Researcher: A phenylalanine on one of the target's helices has three side chains of our minibinder gathered around it. The target is a bacterial ATP-binding protein.

Target sequence: MTEALEKEAEDNDLKMGIANNIFTIFIELSQNMMNYSKSKNIQNKASAKSGLIIVGKDAFNNYYIHSQNIISLEDKVKLEKKLETIMTLDKEGIKKKYRELRREGREKHSLGAGIGFYEIAKRCDKFNYEFELINKKRFYFTFKTFINTN

Starting binder: MRRIIIYFRNRKRRERVYDDDDDDDLSPLSRLARVLARRFNKRFPGFALEAVIVRKKDGTDLFVFAYDDLEEELRRLLEEDEEYEIIFPFDFE

Computed backbone of the complex, before any changes:
């Protein structure tokens, strides 16, 4: 108990490299939700966006970061195309494509919309995605990442 | 130092559930969640943050960020037969 309170001021439970991966995945998934998310409820001024991100740890001390939000059919088509491309690559291919997109972004003074998923893919050990139809215009988009800490 | 205060925002749901959690026994995931919440607020100022800790039946904790209808979204991600308890809230720096 004595040292636990001191660790609240610092993140001492994770190696710095793993913590940075979790943080980066979390931020990239958050950015994705802000770019694509649609609301089921048209309510207040705070934003009608819907979605959540879960950060959890399994029994073997490995971490997972899952997200789910609602997207339009148009965005489902775009996302599916990007994700299918990423799924054809092994880890080295992902790293190579990430470097290419990074360089192109600097040359054009903007980062392309697709680099975020390459950022995620290179920082986790496994990932999966699903699209689930809600109605003609809306899908649940689920993205799941897994980080092995062993 | 910043606080993240988490409320249910749903006109038809029950009142906020406050946990009687002690400061003495925060899980490692709770400490990570505080770092994530601080960095989220720094990165995306002006967005409303709803976040809770969900304790599953097996005792593991999840940190959950949500923008709307948190309870409904949680049911979608948790397995249908899973039981959970919502734990509220913690102070941030």
């Amino acid at each position: 108990m004595t040292e636990a309170l001191e660790k609240e001021a610092e993140d001492n439970d994770l190696k710095m490299g793993i913590a940075n991966n979790i943080f980066t995945i979390f931020i990239e998934l958050s950015q994705n939700m802000m770019n694509y998310s649609k609301s089921k409820n048209i309510q207040n001024k705070a934003s009608a966006k819907s979605g959540l991100i879960i950060v959890g740890k399994d029994a073997f001390n490995n971490y997972y970061i899952h997200s789910q939000n609602i997207i339009s059919l148009e965005d489902k088509v775009k996302l599916e195309k990007k994700l299918e491309t990423i799924m054809t690559l092994d880890k080295e291919g992902i790293k190579k494509k990430y470097r290419e997109l990074r360089r192109e972004g600097r040359e054009k003074h903007s980062l392309g919309a697709g680099i975020g998923f390459y950022e995620i893919a290179k920082r986790c050990d496994k990932f999966n995605y699903e699209f689930e139809l809600i109605n003609k215009k809306r899908f649940y988009f689920t993205f799941k990442t897994f980080i092995n800490t062993n | 130092m910043r606080r993240i205060i988490i409320y249910f925002r749903n006109r038809k749901r029950r009142e906020r559930v406050y946990d009687d959690d002690d400061d003495d026994d925060l899980s490692p995931l709770s400490r990570l969640a505080r770092v994530l919440a601080r960095r989220f607020n720094k990165r995306f100022p002006g967005f409303a943050l709803e976040a809770v800790i969900v304790r599953k039946k097996d005792g593991t904790d999840l940190f959950v960020f949500a923008y709307d209808d948190l309870e409904e979204e949680l049911r979608r991600l948790l397995e249908e037969d899973e039981e959970y308890e919502i734990i509220f809230p913690f102070d941030f720096e």

How do they fit together?

Modeller: That residue is target F26, met by binder L36, F40 and F65. The binder's first helix lies against the target helix, its second strand pairs with target I53 and V55, and its second helix covers target L52. All structures and binding effects here are computed rather than measured, judged from how a structure prediction model rates the interface.

Researcher: The first step is V35→E, in the first helix, where the valine has no steady contact. What happens?

Modeller: Predicted binding is improved, so this becomes the parent sequence. The glutamate only grazes target E3, which doesn't explain the gain.

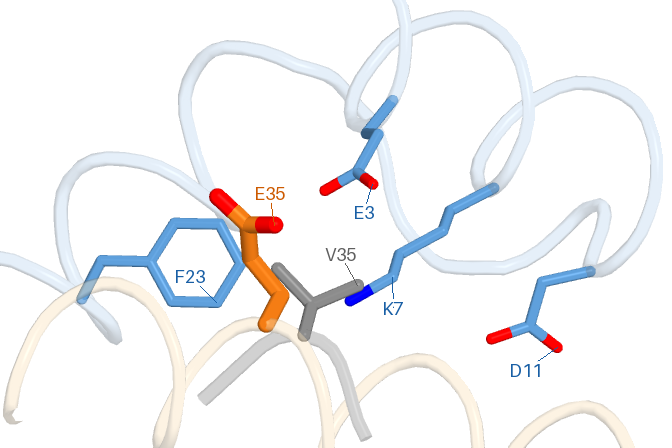
V35→E with target E3, K7, D11 and F23, showing the old side chain in gray, the new in orange and target residues in blue. Here and below, any dashes link polar atoms that lie close in one sampled model; the text counts only contacts that most of the models share.

Researcher: What about L36→Y + L62→I? L36 rests on target F23, F26 and V55, and L62, in the second strand, on target Y64.

Modeller: The pair underperforms badly in silico and is dropped. No reliable binding arrangement emerges. Tyrosine may be too large and polar for that hydrophobic spot, but either mutation could be responsible.

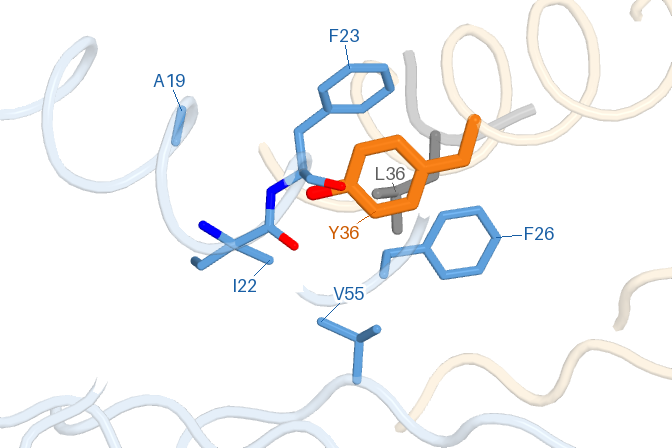
L36→Y with target I22, F23, F26 and V55.

Researcher: And L62→A alone, shortening the side chain that meets target Y64?

Modeller: Predicted binding is stronger, and the mutation is kept. Alanine just brushes target I54, V55, G56 and Y64. The binder shifts, bringing its T60 onto target A59 and its Y84 onto target I54, while its L77 leaves target L52. A smaller side chain probably lets the strand settle differently.

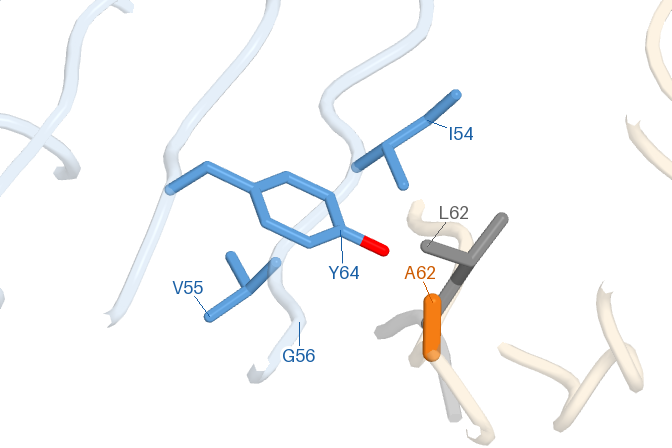
L62→A with target I54, V55, G56 and Y64.

Researcher: Next is P28→A + F63→V. P28, in the first helix, grazes target K57, and F63 forms a backbone hydrogen bond with target V55.

Modeller: This outperforms the parent sequence in silico and replaces it. V63 keeps the backbone bond, A28 has no steady contact, and a few contacts elsewhere disappear. Alanine suits helices and valine suits strands, so local structure may benefit, though neither can be credited separately.

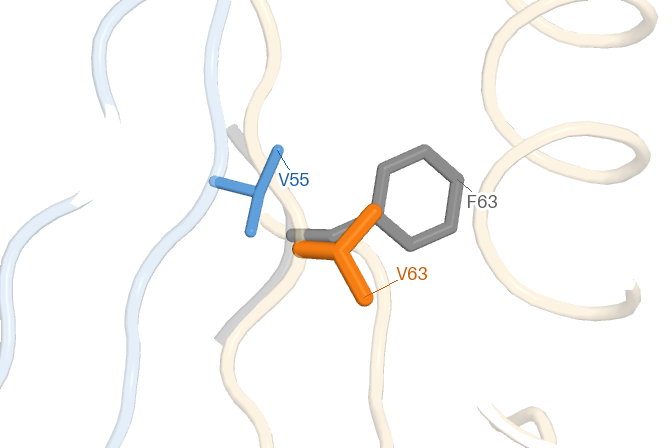
F63→V with target V55.

Researcher: How does L32→F + R39→W fare? Both original helix residues lean on target F23.

Modeller: Predicted binding is reduced, so neither stays. F32 reaches target I22 and V55, and W39 spreads across target F23, F26, I27 and S30. However, binder L36 loses target V55 and binder F40 loses target F26. The new rings may displace packing that already fits.

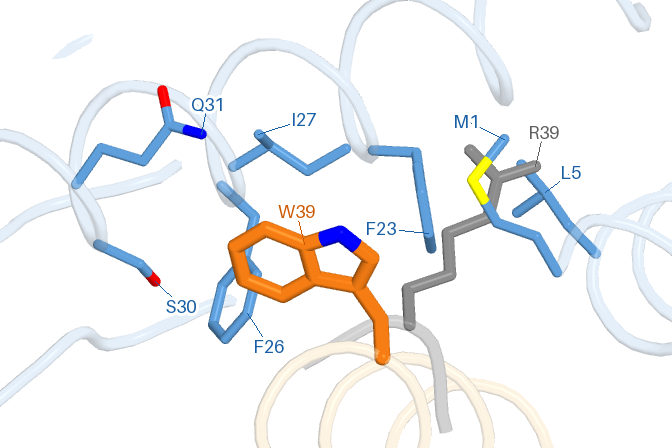
R39→W with target F23, F26, I27, S30 and Q31.

Researcher: Consider L32→M + F40→G + F65→Y + Y84→M. L32 touches target F23, and F40 covers target F26, S30 and M34. F65 meets target F26 and V55 and pairs with I53, while Y84, in the third strand, touches target I54.

Modeller: The set underperforms in silico and is discarded. Y65 preserves its contacts, M32 moves to target Y63, and G40 and M84 scarcely reach the target. Glycine removes a large hydrophobic surface and tends to loosen helices, making it a plausible but unproven cause.

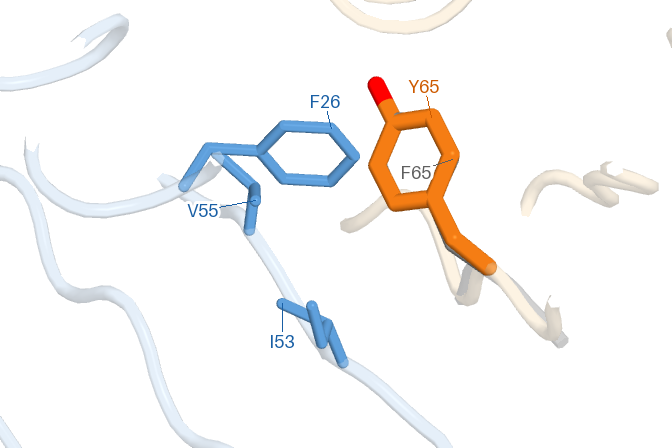
F65→Y with target F26, I53 and V55.

Researcher: What does D81→G do, at a loop position without steady target contact?

Modeller: Predicted binding is essentially unchanged, and the parent sequence stands. Glycine makes no lasting contact either, consistent with a position outside the interface.

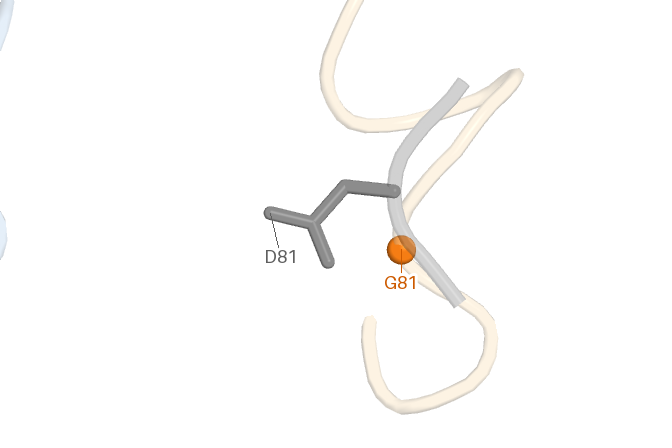
D81→G, with no target residue near enough to draw.

Researcher: And Y67→F? This loop tyrosine hydrogen-bonds to target S30 and sits against S30, M33, G51 and I53.

Modeller: It performs about the same in silico and isn't adopted. The ring still meets target S30, M33 and I53, and a backbone bond to target G51 appears as the S30 bond goes. The hydroxyl seems dispensable.

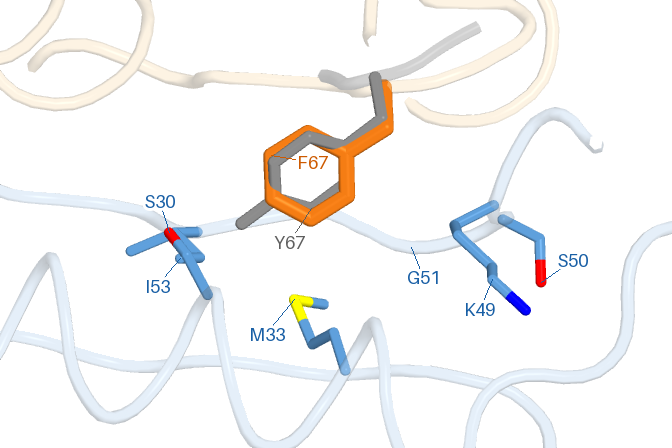
Y67→F with target S30, M33, G51 and I53.

Researcher: Then V63→N, where the valine's backbone bonds to target V55?

Modeller: Predicted binding is far weaker, so valine remains. The model cannot place the binder with confidence. Asparagine has the same backbone groups, but it is polar and less suited to strands than valine or phenylalanine, so it may unsettle the pairing strand.

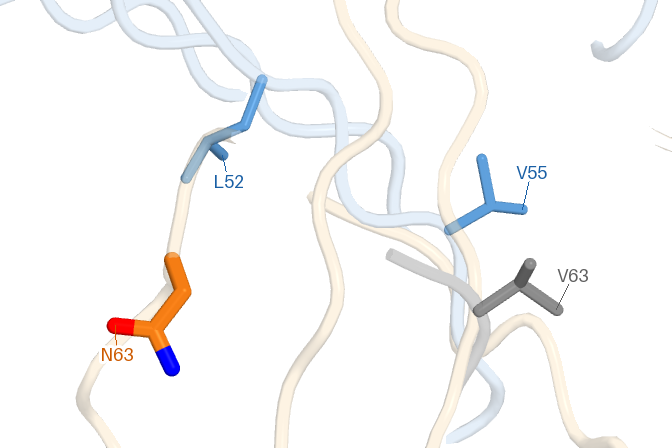
V63→N with target L52 and V55.

Researcher: What about L36→F + A62→Y? L36 contacts target F23, F26 and V55, while A62 skims target I54, V55, G56 and Y64.

Modeller: Predicted binding is sharply reduced, and both are rejected. F36 adds target I22 and Y62 lies on target I54, but binder K56 and E73 lose hydrogen bonds to target Y64 and G51. Crowding is a reasonable guess, though which position matters is unresolved.

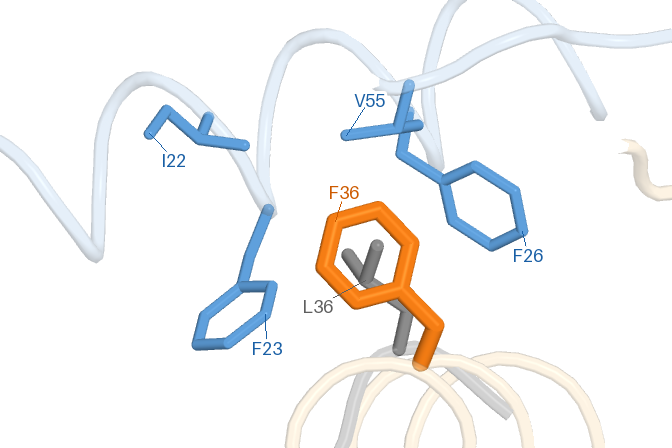
L36→F with target I22, F23, F26 and V55.

Researcher: Does Y84→M matter by itself, given the tyrosine's contact with target I54?

Modeller: Predicted binding is about level, and Y84 stays. Methionine hardly reaches target I54, so that contact seems to contribute little. The earlier loss in the set containing this mutation more likely came from its companions.

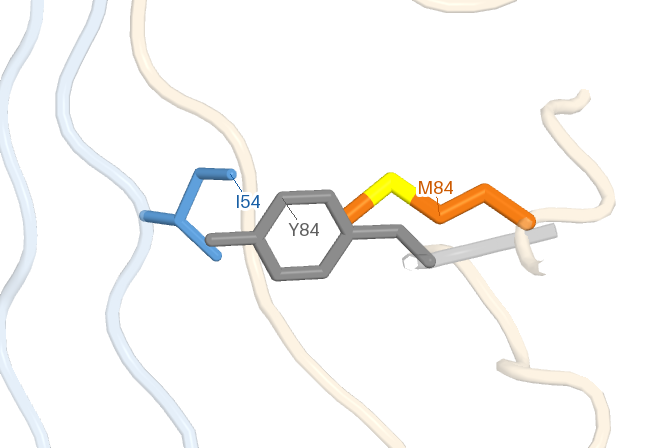
Y84→M with target I54.

Researcher: Take R38→F + R43→A + T60→Y + Y84→I. In the first helix, R38 has no steady contact, while R43 touches target I27 and hydrogen-bonds to Q31. Strand residue T60 meets target D58 and A59, and Y84 meets target I54.

Modeller: Predicted binding is weaker, so the parent sequence holds. A43 keeps target I27 but cannot bond to Q31. Y60 retains the threonine's partners, and neither F38 nor I84 engages the target. The missing hydrogen bond may contribute, but it isn't isolated.

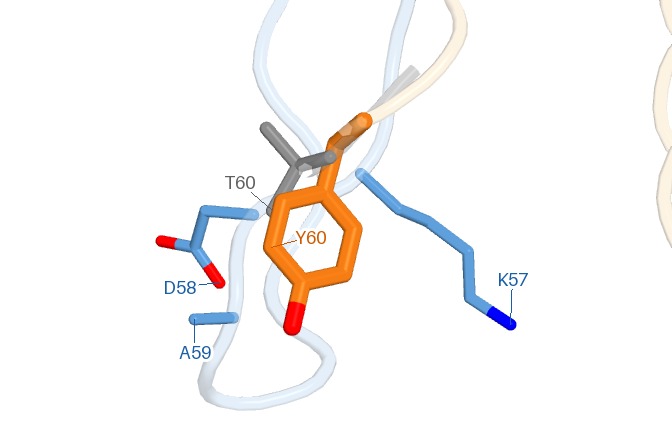
T60→Y with target K57, D58 and A59.

Researcher: How about L32→Y + R39→F + Y67→H + R76→S? L32 and R39 touch target F23. Y67 bonds to target S30 and contacts M33, G51 and I53. R76, in the second helix, bonds to target Q68 and rests on Y140.

Modeller: This underperforms heavily in silico and is set aside. There is no dependable placement to inspect. Rings at 32 and 39 again accompany a loss, but a more polar residue 67 or a shortened residue 76 could also matter.

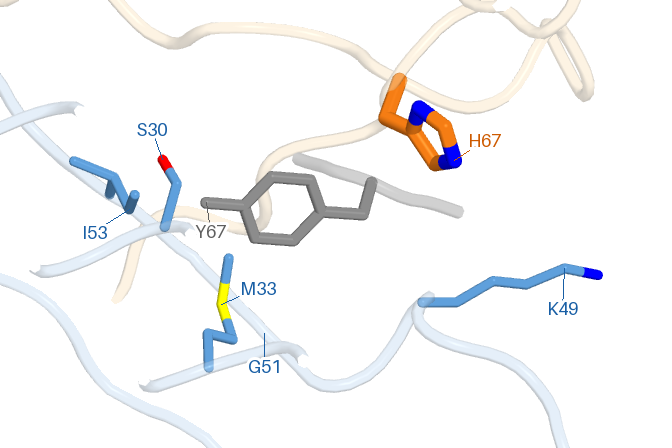
Y67→H with target S30, M33, G51 and I53.

Researcher: And S30→I + F65→A + Y67→F + L77→Y? Binder S30 and L77, in the first and second helices, lack steady contacts. F65 touches target F26 and V55 and pairs with I53, and Y67 meets target S30, M33, G51 and I53.

Modeller: The combination outperforms in silico and becomes the parent sequence. Y77 lies on target L52, I54 and H66, hydrogen-bonding to H66. A65 keeps only its backbone bond, F67 now reaches target M34 and K49, and I30 stays clear. Binder V64 and A66 also gain target L52. Since Y67→F alone was neutral, the gain probably needs its companions, perhaps with alanine making room and tyrosine covering the target's sheet.

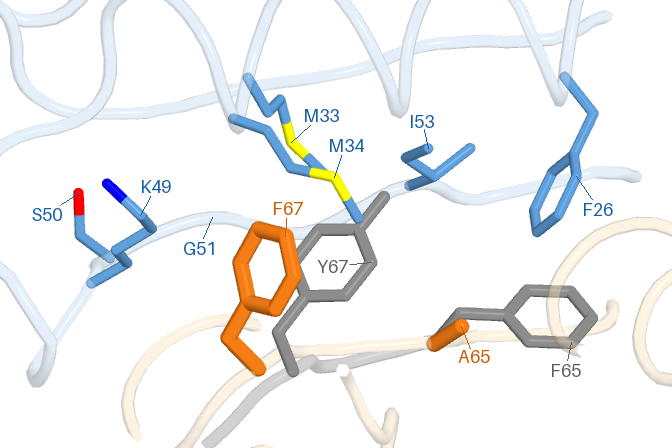
Y67→F and F65→A with target F26, M33, M34, K49, G51 and I53.

Researcher: What of E73→L? This second-helix glutamate hydrogen-bonds to the backbone of target G51 and touches L52.

Modeller: Predicted binding is much the same, so E73 is retained. Leucine sits against both target residues, while binder F67 loses some contact with G51. Nonpolar contact may offset the lost bond.

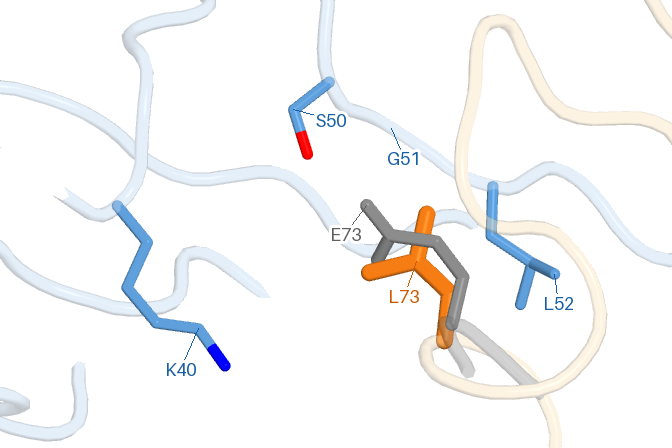
E73→L with target K40, S50, G51 and L52.

Researcher: And F40→L + F44→L + F47→W + F67→G? F40 covers target F26, S30 and M34, and F44 covers target I27, S30, Q31 and M34. F47 touches target M34, and F67 meets target M33, M34, K49 and G51.

Modeller: Predicted binding is greatly reduced, and the set is dropped. No convincing complex forms in the model. All four phenylalanines surround target M34, so replacing them together probably dismantles a hydrophobic cluster.

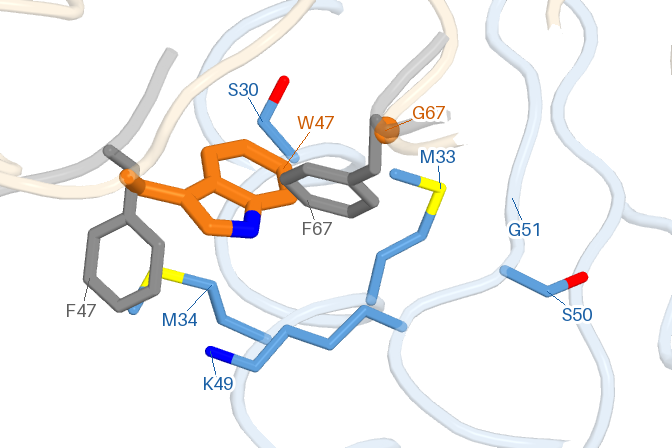
F67→G and F47→W with target S30, M33, M34 and G51.

Researcher: Which design comes out best?

Modeller: The one carrying P28→A + S30→I + V35→E + L62→A + F63→V + F65→A + Y67→F + L77→Y. It far outperforms the start in silico, with a confidently predicted interface.

Final binder: MRRIIIYFRNRKRRERVYDDDDDDDLSALIRLARELARRFNKRFPGFALEAVIVRKKDGTDAVVAAFDDLEEELRRYLEEDEEYEIIFPFDFE

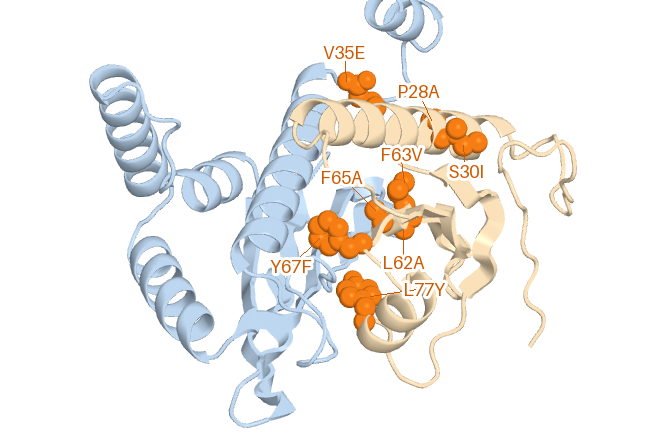
The final complex, with the target pale blue, the binder pale orange and side chains that differ from the start as orange spheres.

Researcher: So what does this target want?

Modeller: The predictions favor hydrophobic cover for its helix: binder L32 and L36 by target F23, and phenylalanines at 40, 44, 47 and 67 around target M34, with F40 also on F26. They favor backbone pairing with target V55, I53 and G51 through binder 63, 65 and 67, with alanine at 62, valine at 63 and room for alanine at 65. The best design adds tyrosine at 77 over target L52, I54 and H66, and salt bridges from binder R31, E72 and R76 to target D13, K40 and E132.

They disfavor asparagine at 63. On evidence from combined mutations only, they also disfavor rings at 32, 36, 39 or 62 and glycine at 40 or 67. Extra bulk often adds contacts here without improving predicted binding.